The target is a thioesterase domain-containing protein from Syntrophomonadaceae.

Target sequence: MDVKLYYEKSFGELPNCFQTMNAEFLKYVPDESISVVLPVLEEHLNPGGAMQGGFITAAFDNVFGPLAQLTLQSFGVATIMLSTNYHRPIFSGDNIKITAEVKMKGRTMIHMIAEAYNNEGKLIATANTTYVKTN

Starting minibinder: SERDERLLRQLRQFFAFFLSSARAKLERGEDPEEVYEIFADLLRLLHRMALEESDDPEVREVIDELFERAMRALRRAREEARRRQ

Every structure and every verdict on binding here is computed rather than measured.

The first variant is Leu7→Tyr, in the binder's helix 1. The starting design has no reliably modelled binding position, so Leu7 has no known partners. The mutation is expected to weaken binding. The variant doesn't settle on the target either, leaving no contacts to explain the drop, and the starting design remains the current lead.

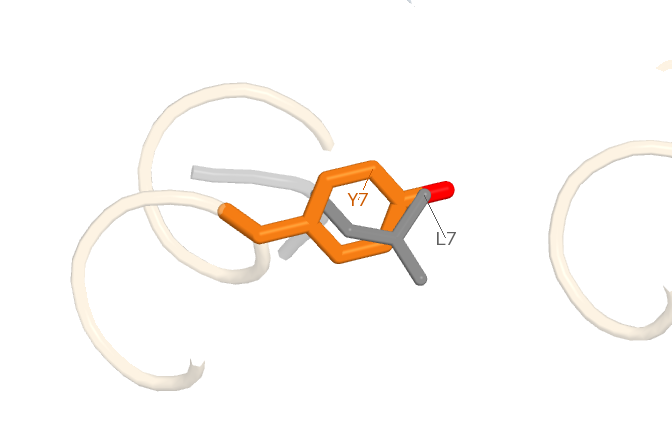
Leu7→Tyr, with the old binder overlaid on the new pose and no target residue near enough to draw; close-ups show old side chains in gray, new ones in orange and target residues in blue. Here and below, any dashes link polar atoms that lie close in one sampled model; the description keeps to bonds found in a majority of the models.

Met49→Leu puts a branched side chain in helix 2, where the methionine likewise has no assignable contacts. With this mutation, the binder appears in the model to bind less tightly. Its placement stays uncertain, so the cause is unclear, and Met49 stays.

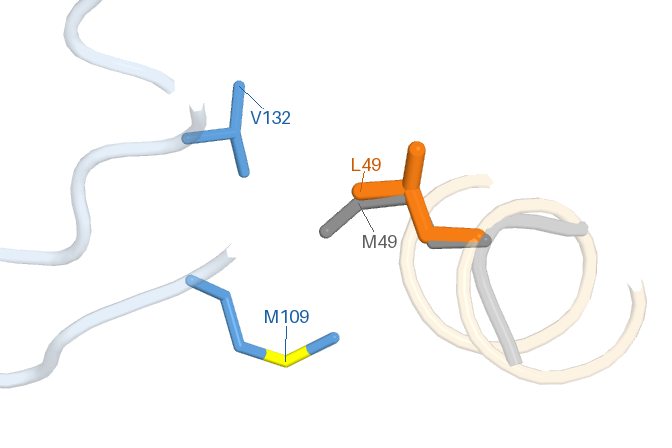
Met49→Leu near target Met109 and Val132, with the old binder overlaid on the new pose.

Phe17→Trp enlarges a helix 1 ring whose partners are also undefined. Here's the predicted takeaway: binding deteriorates. Again there is no trustworthy complex to interpret, and the mutation is dropped.

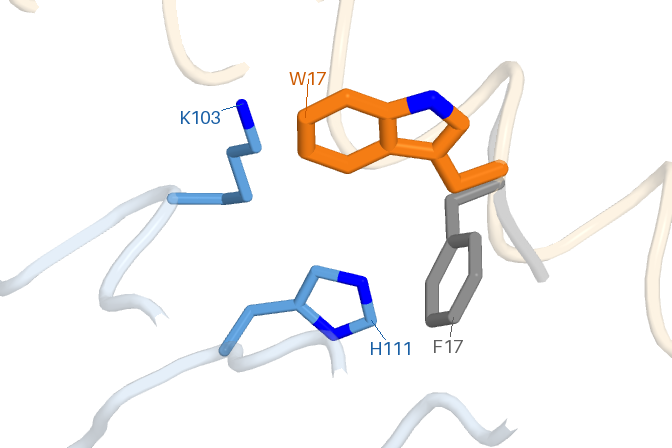
Phe17→Trp near target Lys103 and His111, with the old binder overlaid on the new pose.

Ala50→Ile adds bulk in helix 2, at another residue with no established contacts. It seems to diminish predicted affinity. Isoleucine suits helices less well than alanine, but without a dependable docking that explanation is a guess. Ala50 is kept.

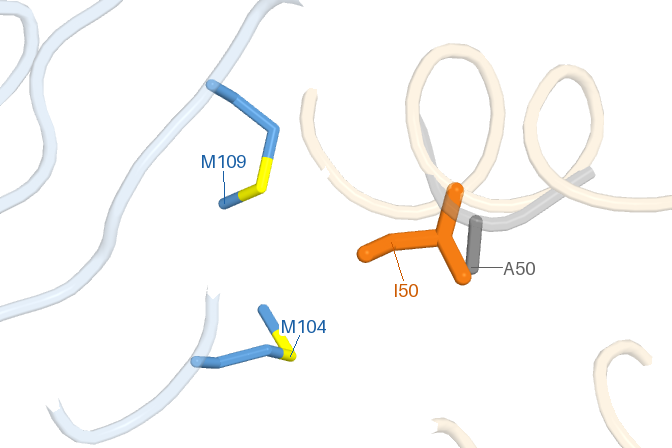
Ala50→Ile near target Met104 and Met109, with the old binder overlaid on the new pose.

Phe14→Tyr adds a hydroxyl to a helix 1 ring that has no defined partners so far. It is expected to improve binding greatly. The binder now docks convincingly, with Tyr14 lying against target Phe18, Pro66, Gln69 and Phe75 and hydrogen bonding to Gln69. The ring probably suits the nonpolar surroundings while the hydroxyl satisfies the glutamine, helping to single out one orientation. This variant becomes the current lead.

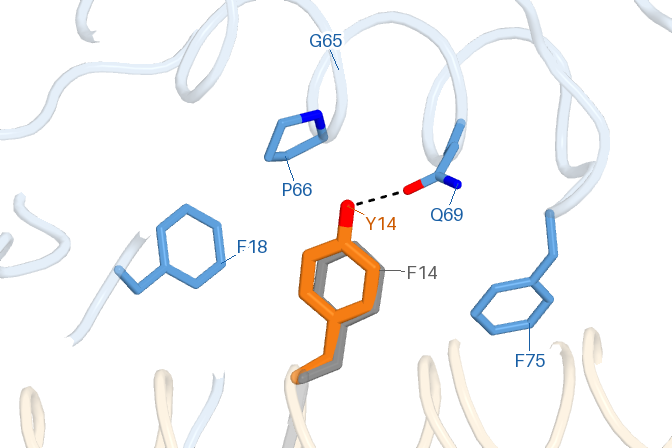
Phe14→Tyr among target Phe18, Gly65, Pro66, Gln69 and Phe75.

Met49→Phe revisits helix 2, where the methionine now rests along the target loop of Gln73, Ser74 and Phe75. With phenylalanine, the modelled binder appears to bind much less tightly. The ring reaches target Leu70 and keeps Gln73 and Phe75, but loses Ser74. A flexible, unbranched chain may follow this loop best, which would also fit the earlier leucine result. Met49 stays.

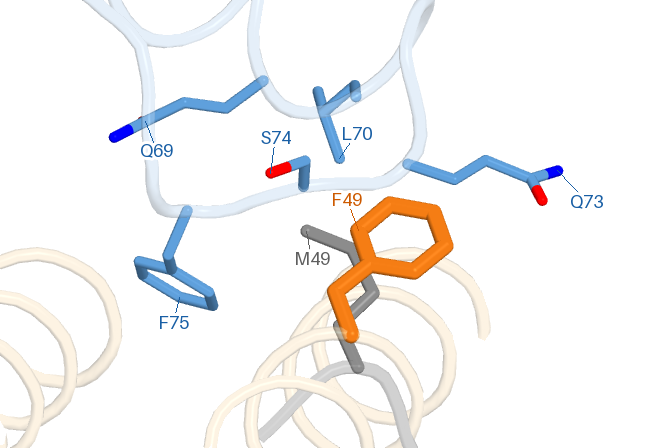
Met49→Phe beside target Gln69, Leu70, Gln73, Ser74 and Phe75.

Arg12→Ala trims a helix 1 residue that only grazes target Phe11. The takeaway from the prediction is that binding holds steady. Alanine sits against Phe11 too, suggesting that the long chain and its charge contribute little. The current lead keeps Arg12.

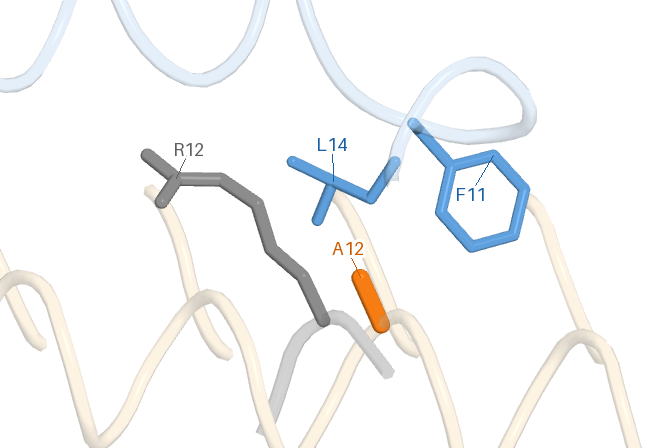
Arg12→Ala near target Phe11 and Leu14.

Ala50→Pro alters a helix 2 residue in light contact with target Phe75. It seems to diminish computed affinity sharply. The binder no longer has a reliable placement. Proline lacks the backbone NH that a helix needs and probably distorts the stretch facing Phe75. Like isoleucine, it is a poorer helix former than alanine, which is retained.

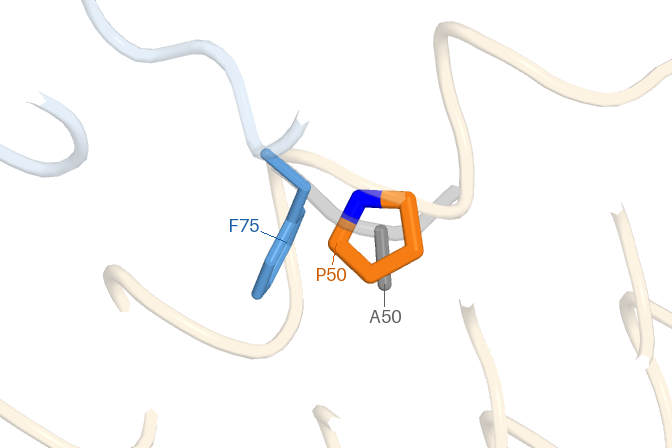
Ala50→Pro near target Phe75, with the variant overlaid on the earlier design's pose.

Phe17→Met replaces a helix 1 ring nestled against target Phe18, Ala23, Glu24 and Phe25. It is expected to weaken binding severely. The docking becomes uncertain, probably because a slender chain cannot cover that patch as a flat ring does. Phe17 stays.

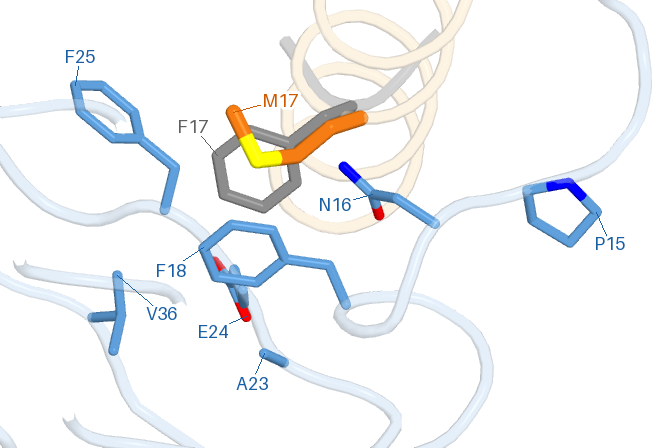
Phe17→Met among target Pro15, Asn16, Phe18, Ala23, Glu24, Phe25 and Val36.

Arg9→Lys swaps positive side chains at a helix 1 position with no consistent target contact. With it, the binder appears in the model to bind just as tightly. Lysine merely brushes target Glu13, so this position likely lies at the fringe of the interface. The current lead is unchanged.

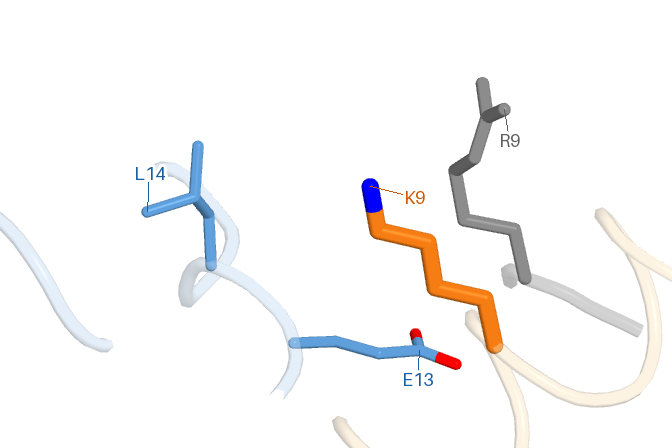
Arg9→Lys near target Glu13 and Leu14.

Phe18→Ile changes the binder's own Phe18, in helix 1, which leans on target Phe25. The predicted upshot is that binding deteriorates badly. The variant has no dependable binding position. Isoleucine is still hydrophobic, so the loss suggests that the ring's shape and reach matter, and the phenylalanine is kept.

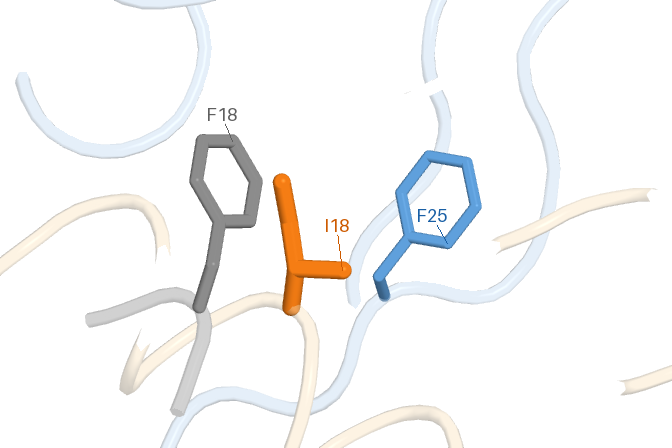
Binder Phe18→Ile beside target Phe25.

Glu53→Leu removes a helix 2 carboxylate from a residue that touches target Phe75 and hydrogen bonds to its backbone. It seems to diminish modelled affinity considerably. Leucine still contacts Phe75, but the hydrogen bond is gone. An exposed loop backbone presumably needs a polar partner, which extra hydrophobicity cannot replace. Glu53 stays.

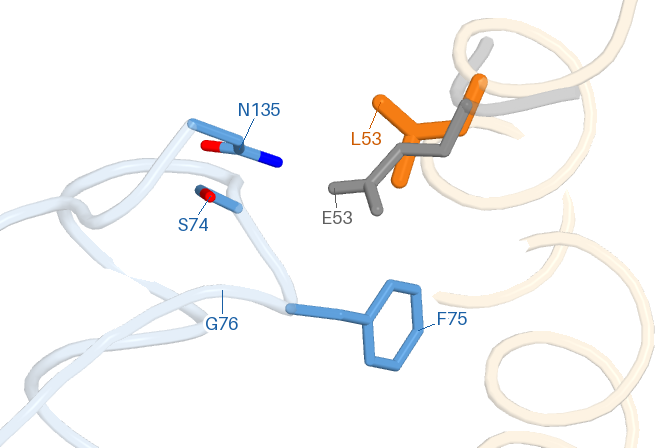
Glu53→Leu beside target Ser74, Phe75, Gly76 and Asn135.

Leu46→Phe enlarges a helix 2 residue that sits against target Phe75. It is expected to improve binding. The ring touches both Leu70 and Phe75 on the target, probably filling the space between them better. Helix 1 gains contacts too: binder Ser21 meets target Glu24, while binder Lys25 forms a salt bridge with Glu24 and a hydrogen bond to the backbone of target Phe25. The whole binder may be seated more snugly. This is now the current lead, carrying Tyr14 and Phe46.

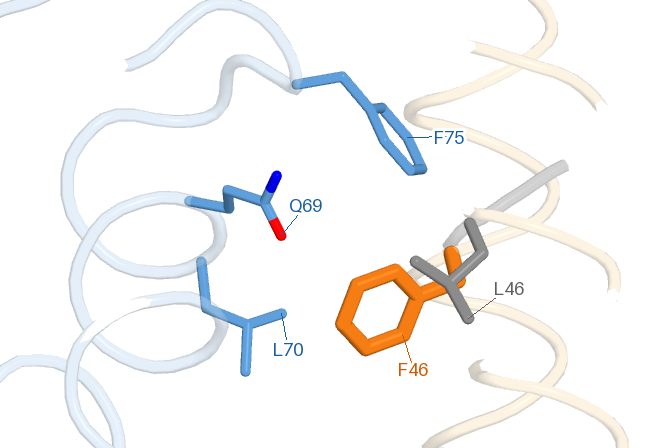
Leu46→Phe beside target Gln69, Leu70 and Phe75.

Lys25→Gln neutralizes the helix 1 residue making that salt bridge and backbone hydrogen bond. With glutamine, the binder appears to bind just as tightly in the prediction. The hydrogen bond survives and the salt bridge goes, while binder Ala24 picks up target Glu24 and binder Leu45 picks up target Leu70. Either the charge pair is worth little, as is common near solvent, or the new contacts offset it. The current lead keeps Lys25.

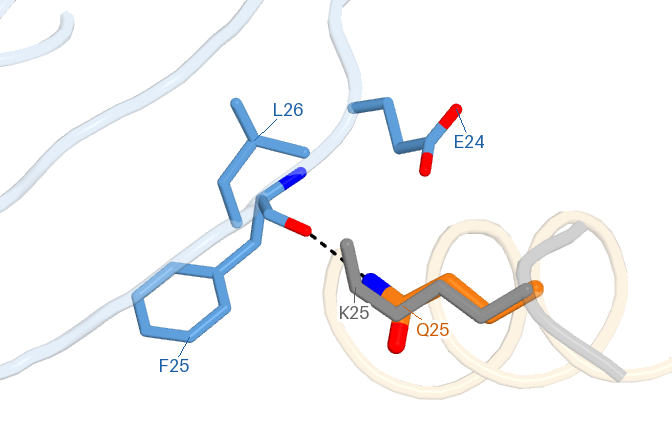
Lys25→Gln beside target Glu24, Phe25 and Leu26.

Ile38→Leu moves the branch point of a helix 2 residue that just skims target Phe25. Here's the computed takeaway: binding holds steady. Leucine makes fuller contact with Phe25, binder Arg12 hydrogen bonds to the backbone of target Ser10, and binder Ala24 meets target Glu24. However, binder Lys25 loses its backbone hydrogen bond, so gains and losses may cancel. Ile38 is retained.

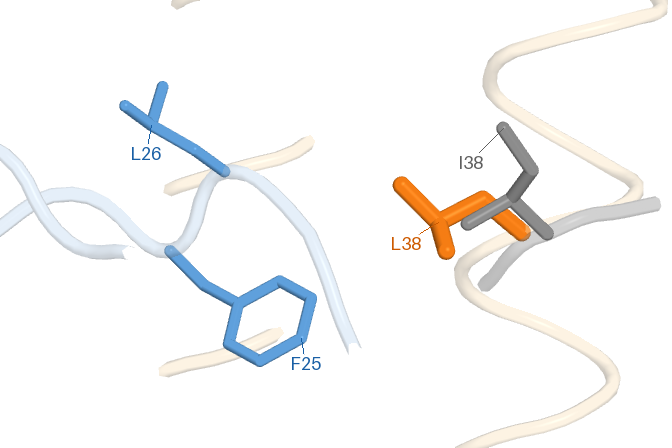
Ile38→Leu near target Phe25 and Leu26.

Leu45→Phe puts a ring in helix 2, where leucine rests against target Tyr28. It seems to diminish predicted affinity steeply. The phenylalanine loses Tyr28 and makes only glancing contact with target Leu70. The larger, rigid side chain probably cannot fit where leucine does and turns away. Leu45 stays.

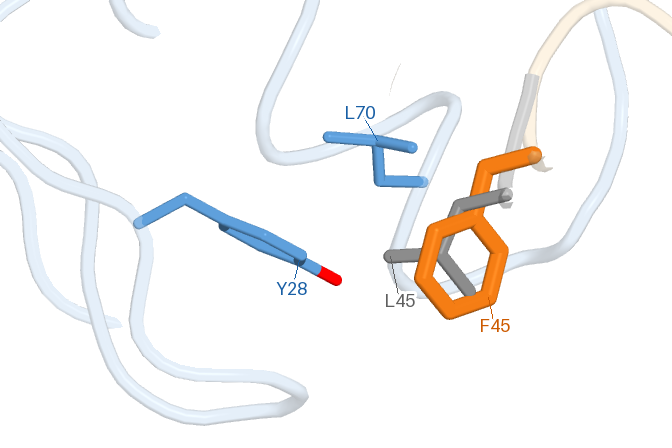
Leu45→Phe near target Tyr28 and Leu70.

Phe17→Leu returns to the helix 1 ring spanning target Phe18, Ala23, Glu24 and Phe25. It is expected to weaken binding greatly. Of those partners, leucine keeps only Ala23. Binder Leu11 gains target Phe75 and binder Leu45 gains target Leu70, but Arg12 leaves target Phe11 and Lys25 loses its backbone hydrogen bond. Together with methionine and the less informative tryptophan result, this suggests a site sized for phenylalanine. The mutation is not kept.

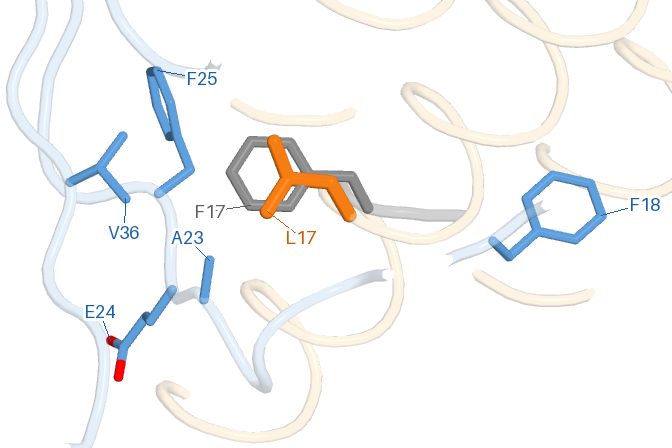
Phe17→Leu among target Phe18, Ala23, Glu24, Phe25 and Val36.

The best design overall carries Phe14→Tyr and Leu46→Phe. It has a confidently modelled interface and is predicted to bind far better than the starting design.

Final sequence: SERDERLLRQLRQYFAFFLSSARAKLERGEDPEEVYEIFADLLRLFHRMALEESDDPEVREVIDELFERAMRALRRAREEARRRQ

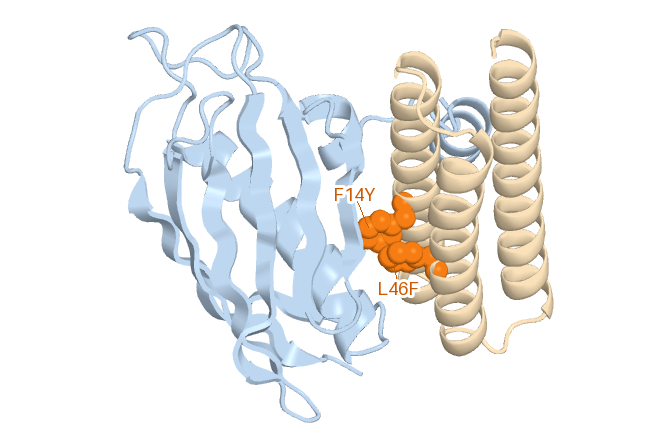
The final complex, with the target in pale blue, the binder in pale orange and the side chains that differ from the start as orange spheres.

For this target, the predictions favor aromatic rings on binder helix 1: tyrosine at 14 to hydrogen bond with target Gln69, and phenylalanines at 17 and 18 against target Phe25 and, for 17, its neighbors. On helix 2 they favor leucine at 45 against target Tyr28, phenylalanine at 46 against Leu70 and Phe75, flexible methionine at 49 along the Gln73–Phe75 loop, small alanine at 50, and glutamate at 53 to hydrogen bond with the Phe75 backbone and Asn135.

Binder positions 9, 12, 25 and 38 tolerate the substitutions tried, with no predicted gain. The models argue against aliphatic replacements at 17 or 18, rings at 45 or 49, proline at 50, and trading the polar contact at 53 for a purely hydrophobic one.